Q: What are the target and the starting design?

A: The target is an archaeal HIT domain-containing protein: MTECTFCELIKRKANVLFENEKISLMLSPEPATPGHLIILPKKHATILEQVPDYTVKEMFIHANKASTALFETLGAQGTNILIQNGEPSGQRHNHVMLHIIPRFENDKLNLGWQPKKISEDEMSTVELKIKQETGAVGSFEKEKEKPIEITKPKEITKEDYRVKHLKRIP

The starting design is a 77-residue minibinder: QHYDSLEELLEKYLESENYEMAAALLFIAAFLAADDGDSSFDIKALKKAKKKADKKGDGDVKKRFDKAFKLIEKLNQ

Folding the sequences together gives this model.
């Protein structure tokens, strides 16, 4: 029954530092830095938009506390708290997880990006579309088959989308 | 890939003398457990791990673990 590695880890309580009815917090088996933690919903979900609001709140409340603990105990000089939804964002597993990554001077982890110029016309168009989708036509949330590409994650593990579909990395 | 319970993780880091990681894991687990009444986390296991650390370590090990437990009091306000 366990095509998802992380569902199996949750079931076995592997690497678990904290759990409650809705979430599990683990020491990452694939750490970016020493002390890298992950928080997962216990009910399988591929991307964050599939996770019920109550569980999302629990994940972030505990991520903030875990981040504080990393500063206090490992001497982290910063933390990254991030979620990756979809293979292009770097998501490698079909179970959504909230990463809490402690950062240290010269840790050689690069999460930066190079800013791109986007024309003011493009920005204005996007801004208008967002305002119109959220404000003017509430009942018209079309169910485009959109939202995107149902794309498989990389081979590493499989299965994810913005779309309410289905799977990403196992 | 080898996966461990919290007690096993703590013992592993104590045996390898990685006291900072052991204290960090203990602190995180204890802090979150103290804040969440719905946690299935075993506070007894944490106290046993601290007792083992106090027996195996010198004053520095005890200090690191005491720091973790003191934060529980501070955060319970």

All structures and binding outcomes here are computed, not measured.

Q: How does the binder sit?

A: Its second helix lays M21, A24, L25, F27, I28, A29, F31 and L32 across a largely nonpolar target surface that includes L17, F18, L27, L37, A69 and T73. Binder D35 forms a salt bridge with target K65, and binder D4 makes a backbone hydrogen bond with target N15.

Q: Claim: the I28M, A33I mutant binds better than the starting design. Agree or disagree?

A: Disagree; it is predicted to bind far worse. Binder I28 rests against target L37 and A69, while A33 only grazes target F18. The mutant has no reliable placement, so either edit could be responsible.

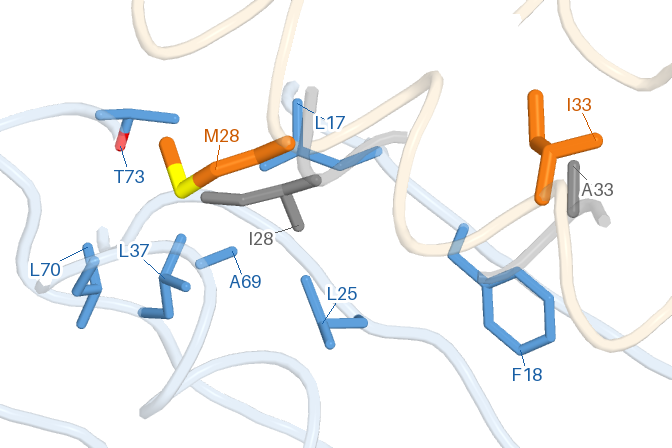
I28M and A33I near target L17, F18, L37 and A69, with old side chains gray, new ones orange and target residues blue. Here and below, any dashes link polar atoms that lie close in one sampled model; only those that persist from model to model count as bonds in the text.

Q: Do D36T and S39R raise, lower or preserve binding?

A: They preserve it, in the prediction. Threonine 36 keeps the aspartate's contact with target F18 and adds target H62, while position 39 has no lasting contact before or after. The starting design remains the incumbent.

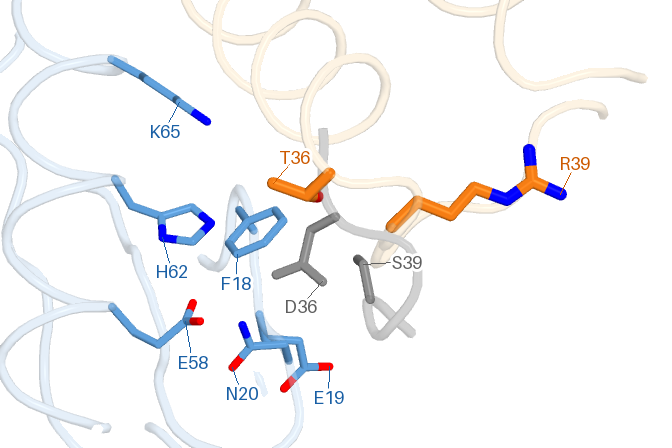
D36T and S39R with target F18, E58, H62 and K65.

Q: Judge L32I with D35L: does binding drop?

A: Yes, predicted binding drops. Isoleucine 32 keeps target F18 and L25 but trades K65 for A66. Leucine 35 still touches that lysine but cannot form the salt bridge. Either change could matter, and neither is kept.

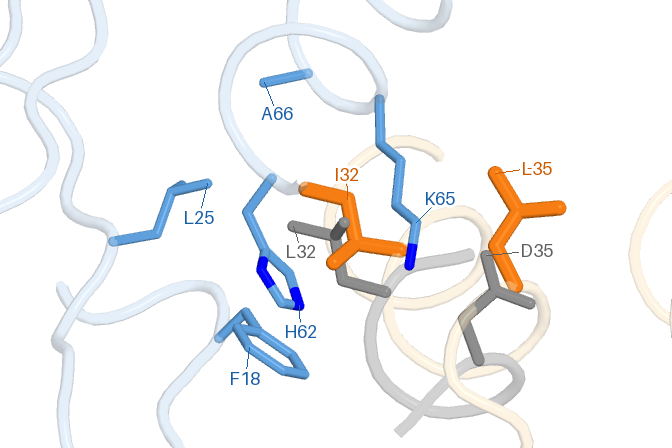
L32I and D35L with target F18, L25, K65 and A66.

Q: Where does the F27L, A33Q mutant stand against the incumbent?

A: Far behind in predicted binding, with no dependable pose. The edits remove a ring lying against target A69 and T73 and enlarge binder A33. Both mutants that enlarge this alanine lose their pose, hinting at limited room, though neither isolates it.

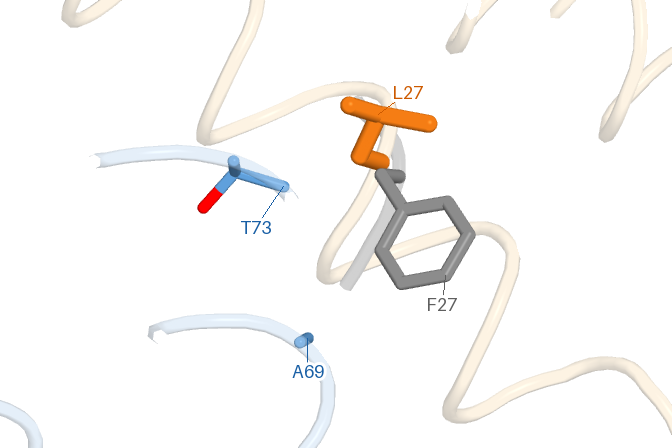
F27L with target A69 and T73.

Q: Does D35H enhance binding?

A: No, predicted binding is about the same, and the incumbent stays. Histidine still leans on target K65 without the salt bridge, so that charge pair appears dispensable.

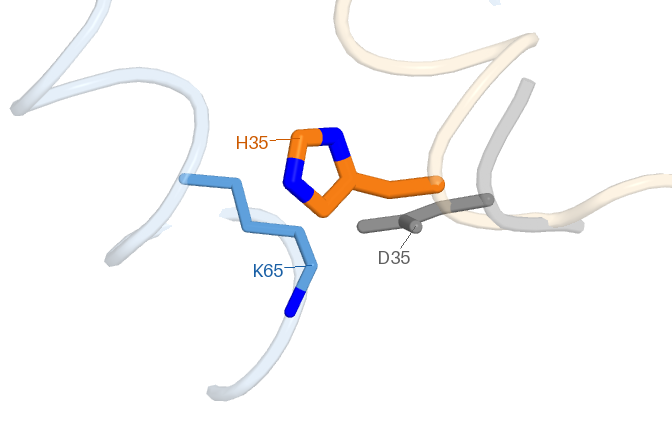
D35H with target K65.

Q: Claim: the D35R mutant binds better than the incumbent. Agree or disagree?

A: Disagree; predicted binding is far worse, and no convincing pose emerges. Arginine puts a long, positive side chain where aspartate pairs with target K65. Since the mostly neutral histidine is tolerated, charge repulsion is a plausible cause.

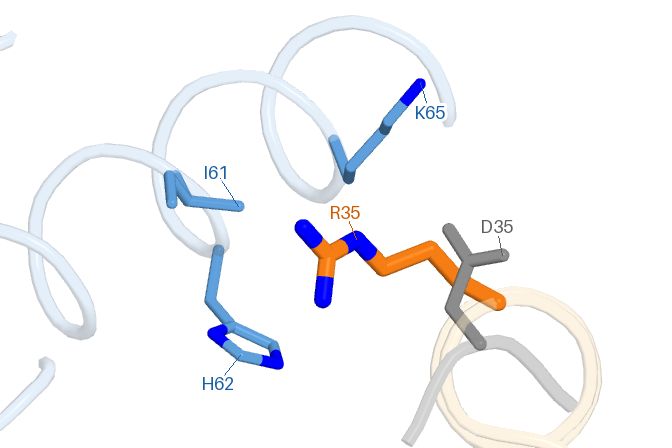
D35R with target I61, H62 and K65.

Q: Does F27Y raise, lower or preserve binding?

A: It raises predicted binding. The ring stays against target A69 and T73, and its new hydroxyl hydrogen-bonds to target E72. Tyrosine probably suits this spot because it keeps the nonpolar contact while reaching a polar neighbor. Binder L9 also gains contact with target L27. This mutant becomes the incumbent.

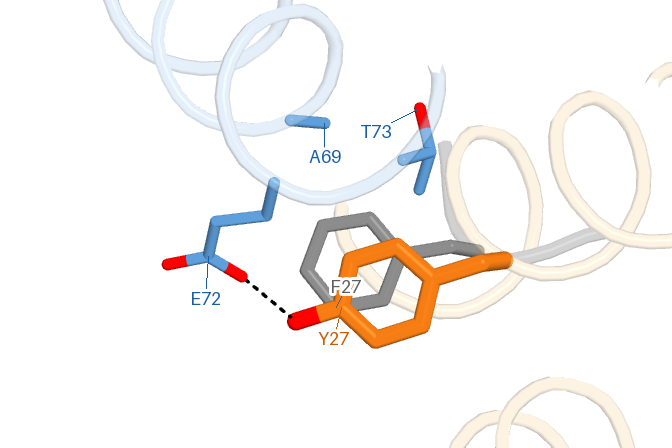
F27Y with target A69, E72 and T73.

Q: Judge D4I with A24Y: does binding drop?

A: Yes, predicted binding drops sharply, leaving no trustworthy pose. Binder A24 sits against target T73 and L74, where a tyrosine may not fit. However, D4I also alters the residue bonded to target N15, so the cause is unresolved.

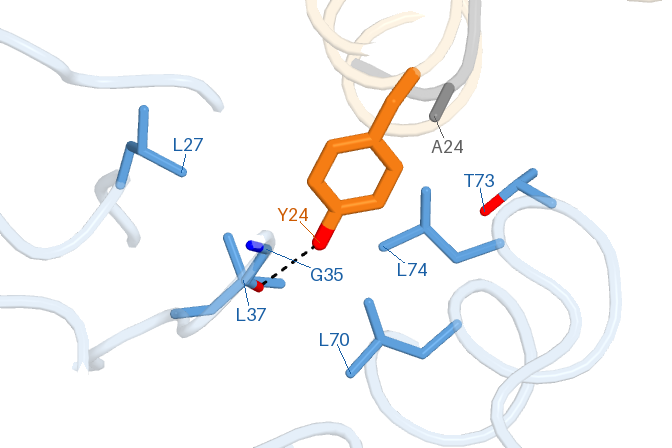
A24Y with target L37, L70, T73 and L74.

Q: Where does the H2Y, D4Y mutant stand?

A: Ahead of the incumbent in predicted binding, so both edits join F27Y. Position 2 has no stable target contact either way, and tyrosine 4 keeps the backbone hydrogen bond to target N15. The contacts do not explain the gain.

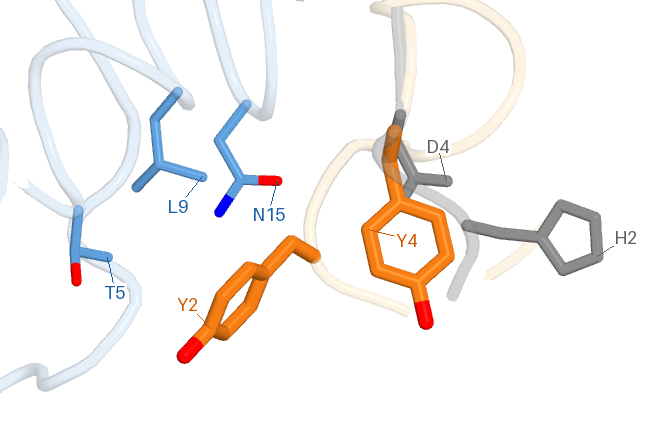
D4Y and H2Y with target T5, L9 and N15.

Q: Does E20Y with L32V enhance binding?

A: No, it reduces predicted binding. Binder position 20 goes from brushing target L74 to resting on it and hydrogen-bonding to the backbone of T73 and L74. Valine 32 adds target H62 and A66. Yet binder M21 loses target P34 and L74, and binder L25 loses target L17. The helix may settle differently, at a cost the new contacts do not repay.

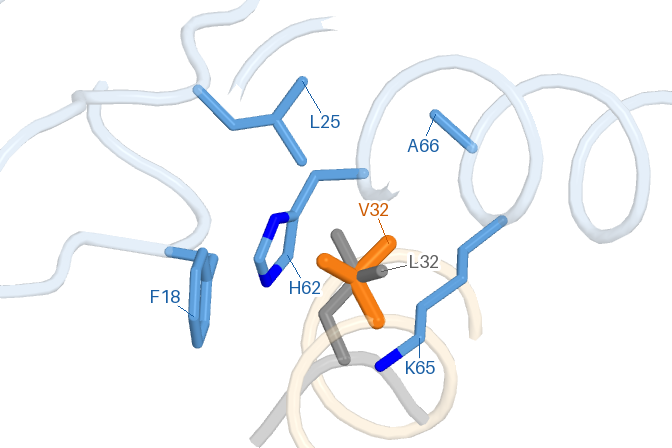
L32V with target F18, L25, H62, K65 and A66.

Q: Claim: the R64I, A68S mutant binds better than the incumbent. Agree or disagree?

A: Agree, it is predicted to bind better, and both edits carry forward. In the binder's fourth helix, isoleucine 64 gives up arginine's hydrogen bonding to the backbone of target E72 and T73 but still touches T73. Position 68 makes no persistent contact as either residue. Binder M21 gains target G35, and binder I28 gains target L17. The second helix may seat better, though neither edit can be credited alone.

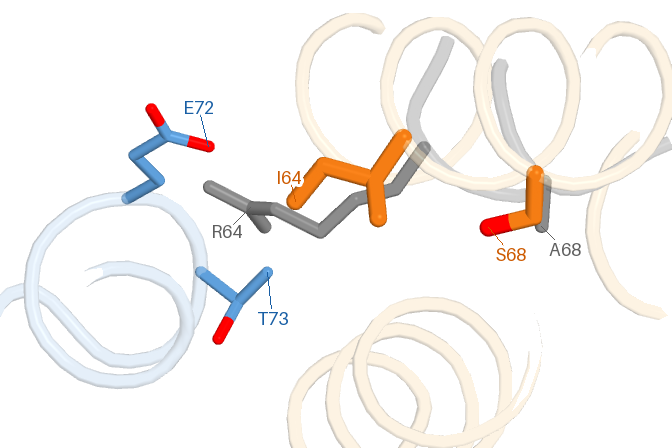
R64I and A68S with target E72 and T73.

Q: Do L9V and M21P raise, lower or preserve binding?

A: They greatly lower predicted binding. The shorter valine 9 loses target N15 and L27. Proline 21 loses target P34 and G35 and only skims L74. Both losses could contribute, and proline may also disturb the helix.

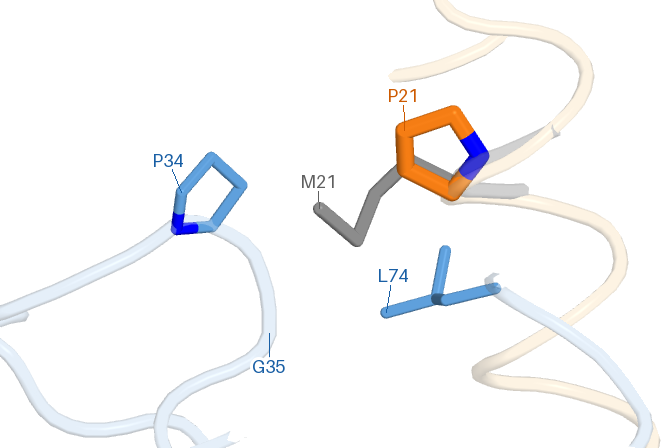
M21P with target P34, G35 and L74.

Q: Judge M21W with L32I: does binding drop?

A: Yes, steeply, in the prediction. Tryptophan 21 keeps methionine's partners and adds target I169, while isoleucine 32 adds target H62 and A66. But binder Y13, L25 and I28 lose target L27, L17 and L37, respectively. A bulky ring, or branching near the backbone at 32, may shift the nonpolar core out of place.

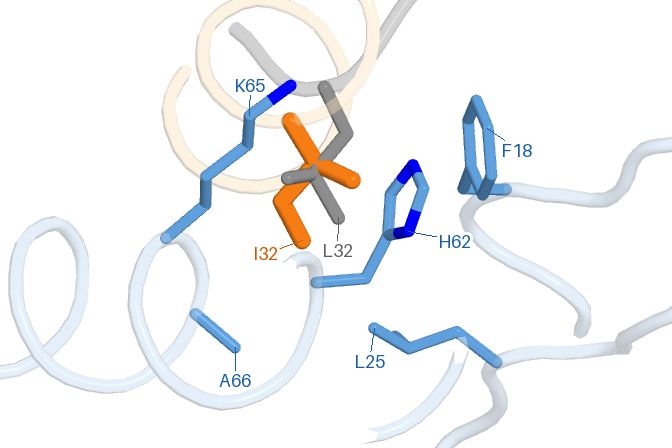
L32I with target F18, L25, H62, K65 and A66.

Q: Where does the Y4V, D36L mutant stand?

A: Behind the incumbent in predicted binding. Valine 4 loses the backbone bond to target N15 and merely brushes R12 and K13. Leucine 36 keeps target F18 and removes a like-charge approach to E58, but loses the hydrogen bond aspartate now makes to H62. Either lost bond could account for the decline.

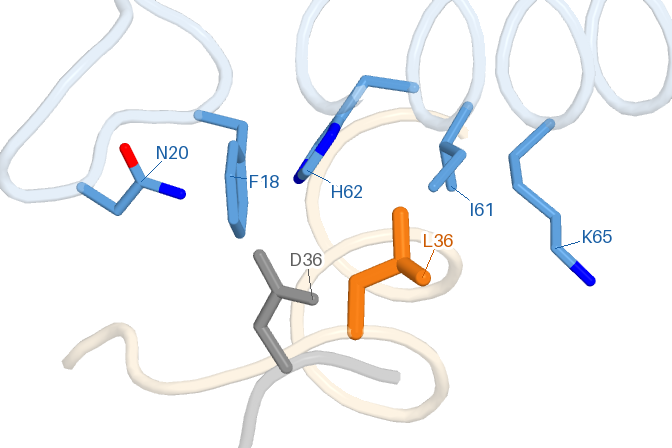
D36L with target F18, N20, H62 and K65.

Q: Does L6A with L32A enhance binding?

A: No, predicted binding is essentially unaltered, so the incumbent stays. Binder position 6 hardly meets the target either way. Alanine 32 keeps target F18 but loses L25 and K65. Leucine's bulk thus seems optional, and the earlier isoleucine and valine results may reflect their branching or their companion edits.

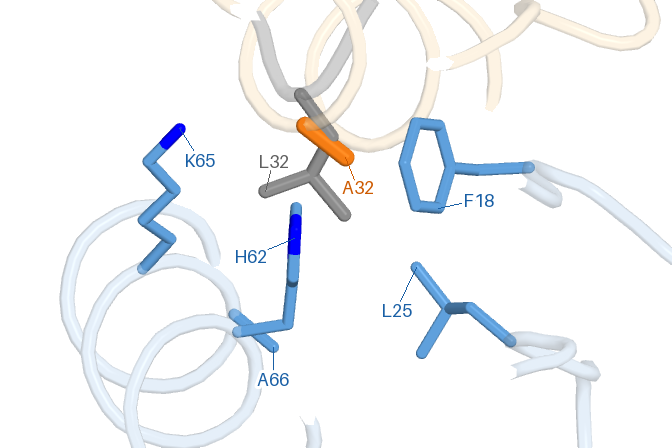
L32A with target F18, L25, H62, K65 and A66.

Q: Which design is best overall?

A: The one carrying H2Y, D4Y, F27Y, R64I and A68S, with a confidently modelled interface and far better predicted binding than the start: QYYYSLEELLEKYLESENYEMAAALLYIAAFLAADDGDSSFDIKALKKAKKKADKKGDGDVKKIFDKSFKLIEKLNQ

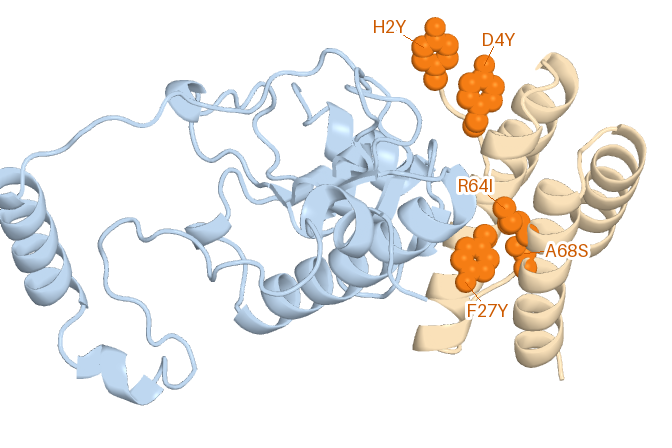
The final complex, with the target pale blue, the binder pale orange and side chains changed from the start as orange spheres.

Q: What does this target want from a binder?

A: The predictions favor a nonpolar helix face, with binder M21, A24, L25, I28 and A29 covering target L17, L27, P34, L37 and L74, supported by binder L9 and Y13. The clearest single gain is tyrosine at binder 27, reaching target E72. They also favor keeping the backbone bond from binder 4 to target N15 and a polar residue at binder 36 near target H62. Binder 35 accepts aspartate or histidine, and 32 accepts leucine or alanine. The pairs H2Y with D4Y and R64I with A68S each help, with individual roles unknown.

They disfavor arginine facing target K65. Less certainly, because the edits come paired, they argue against enlarging binder A24 or A33, shortening L9, proline or tryptophan at 21, and isoleucine or valine at 32. Extra contacts do not appear to pay when the existing nonpolar fit is lost.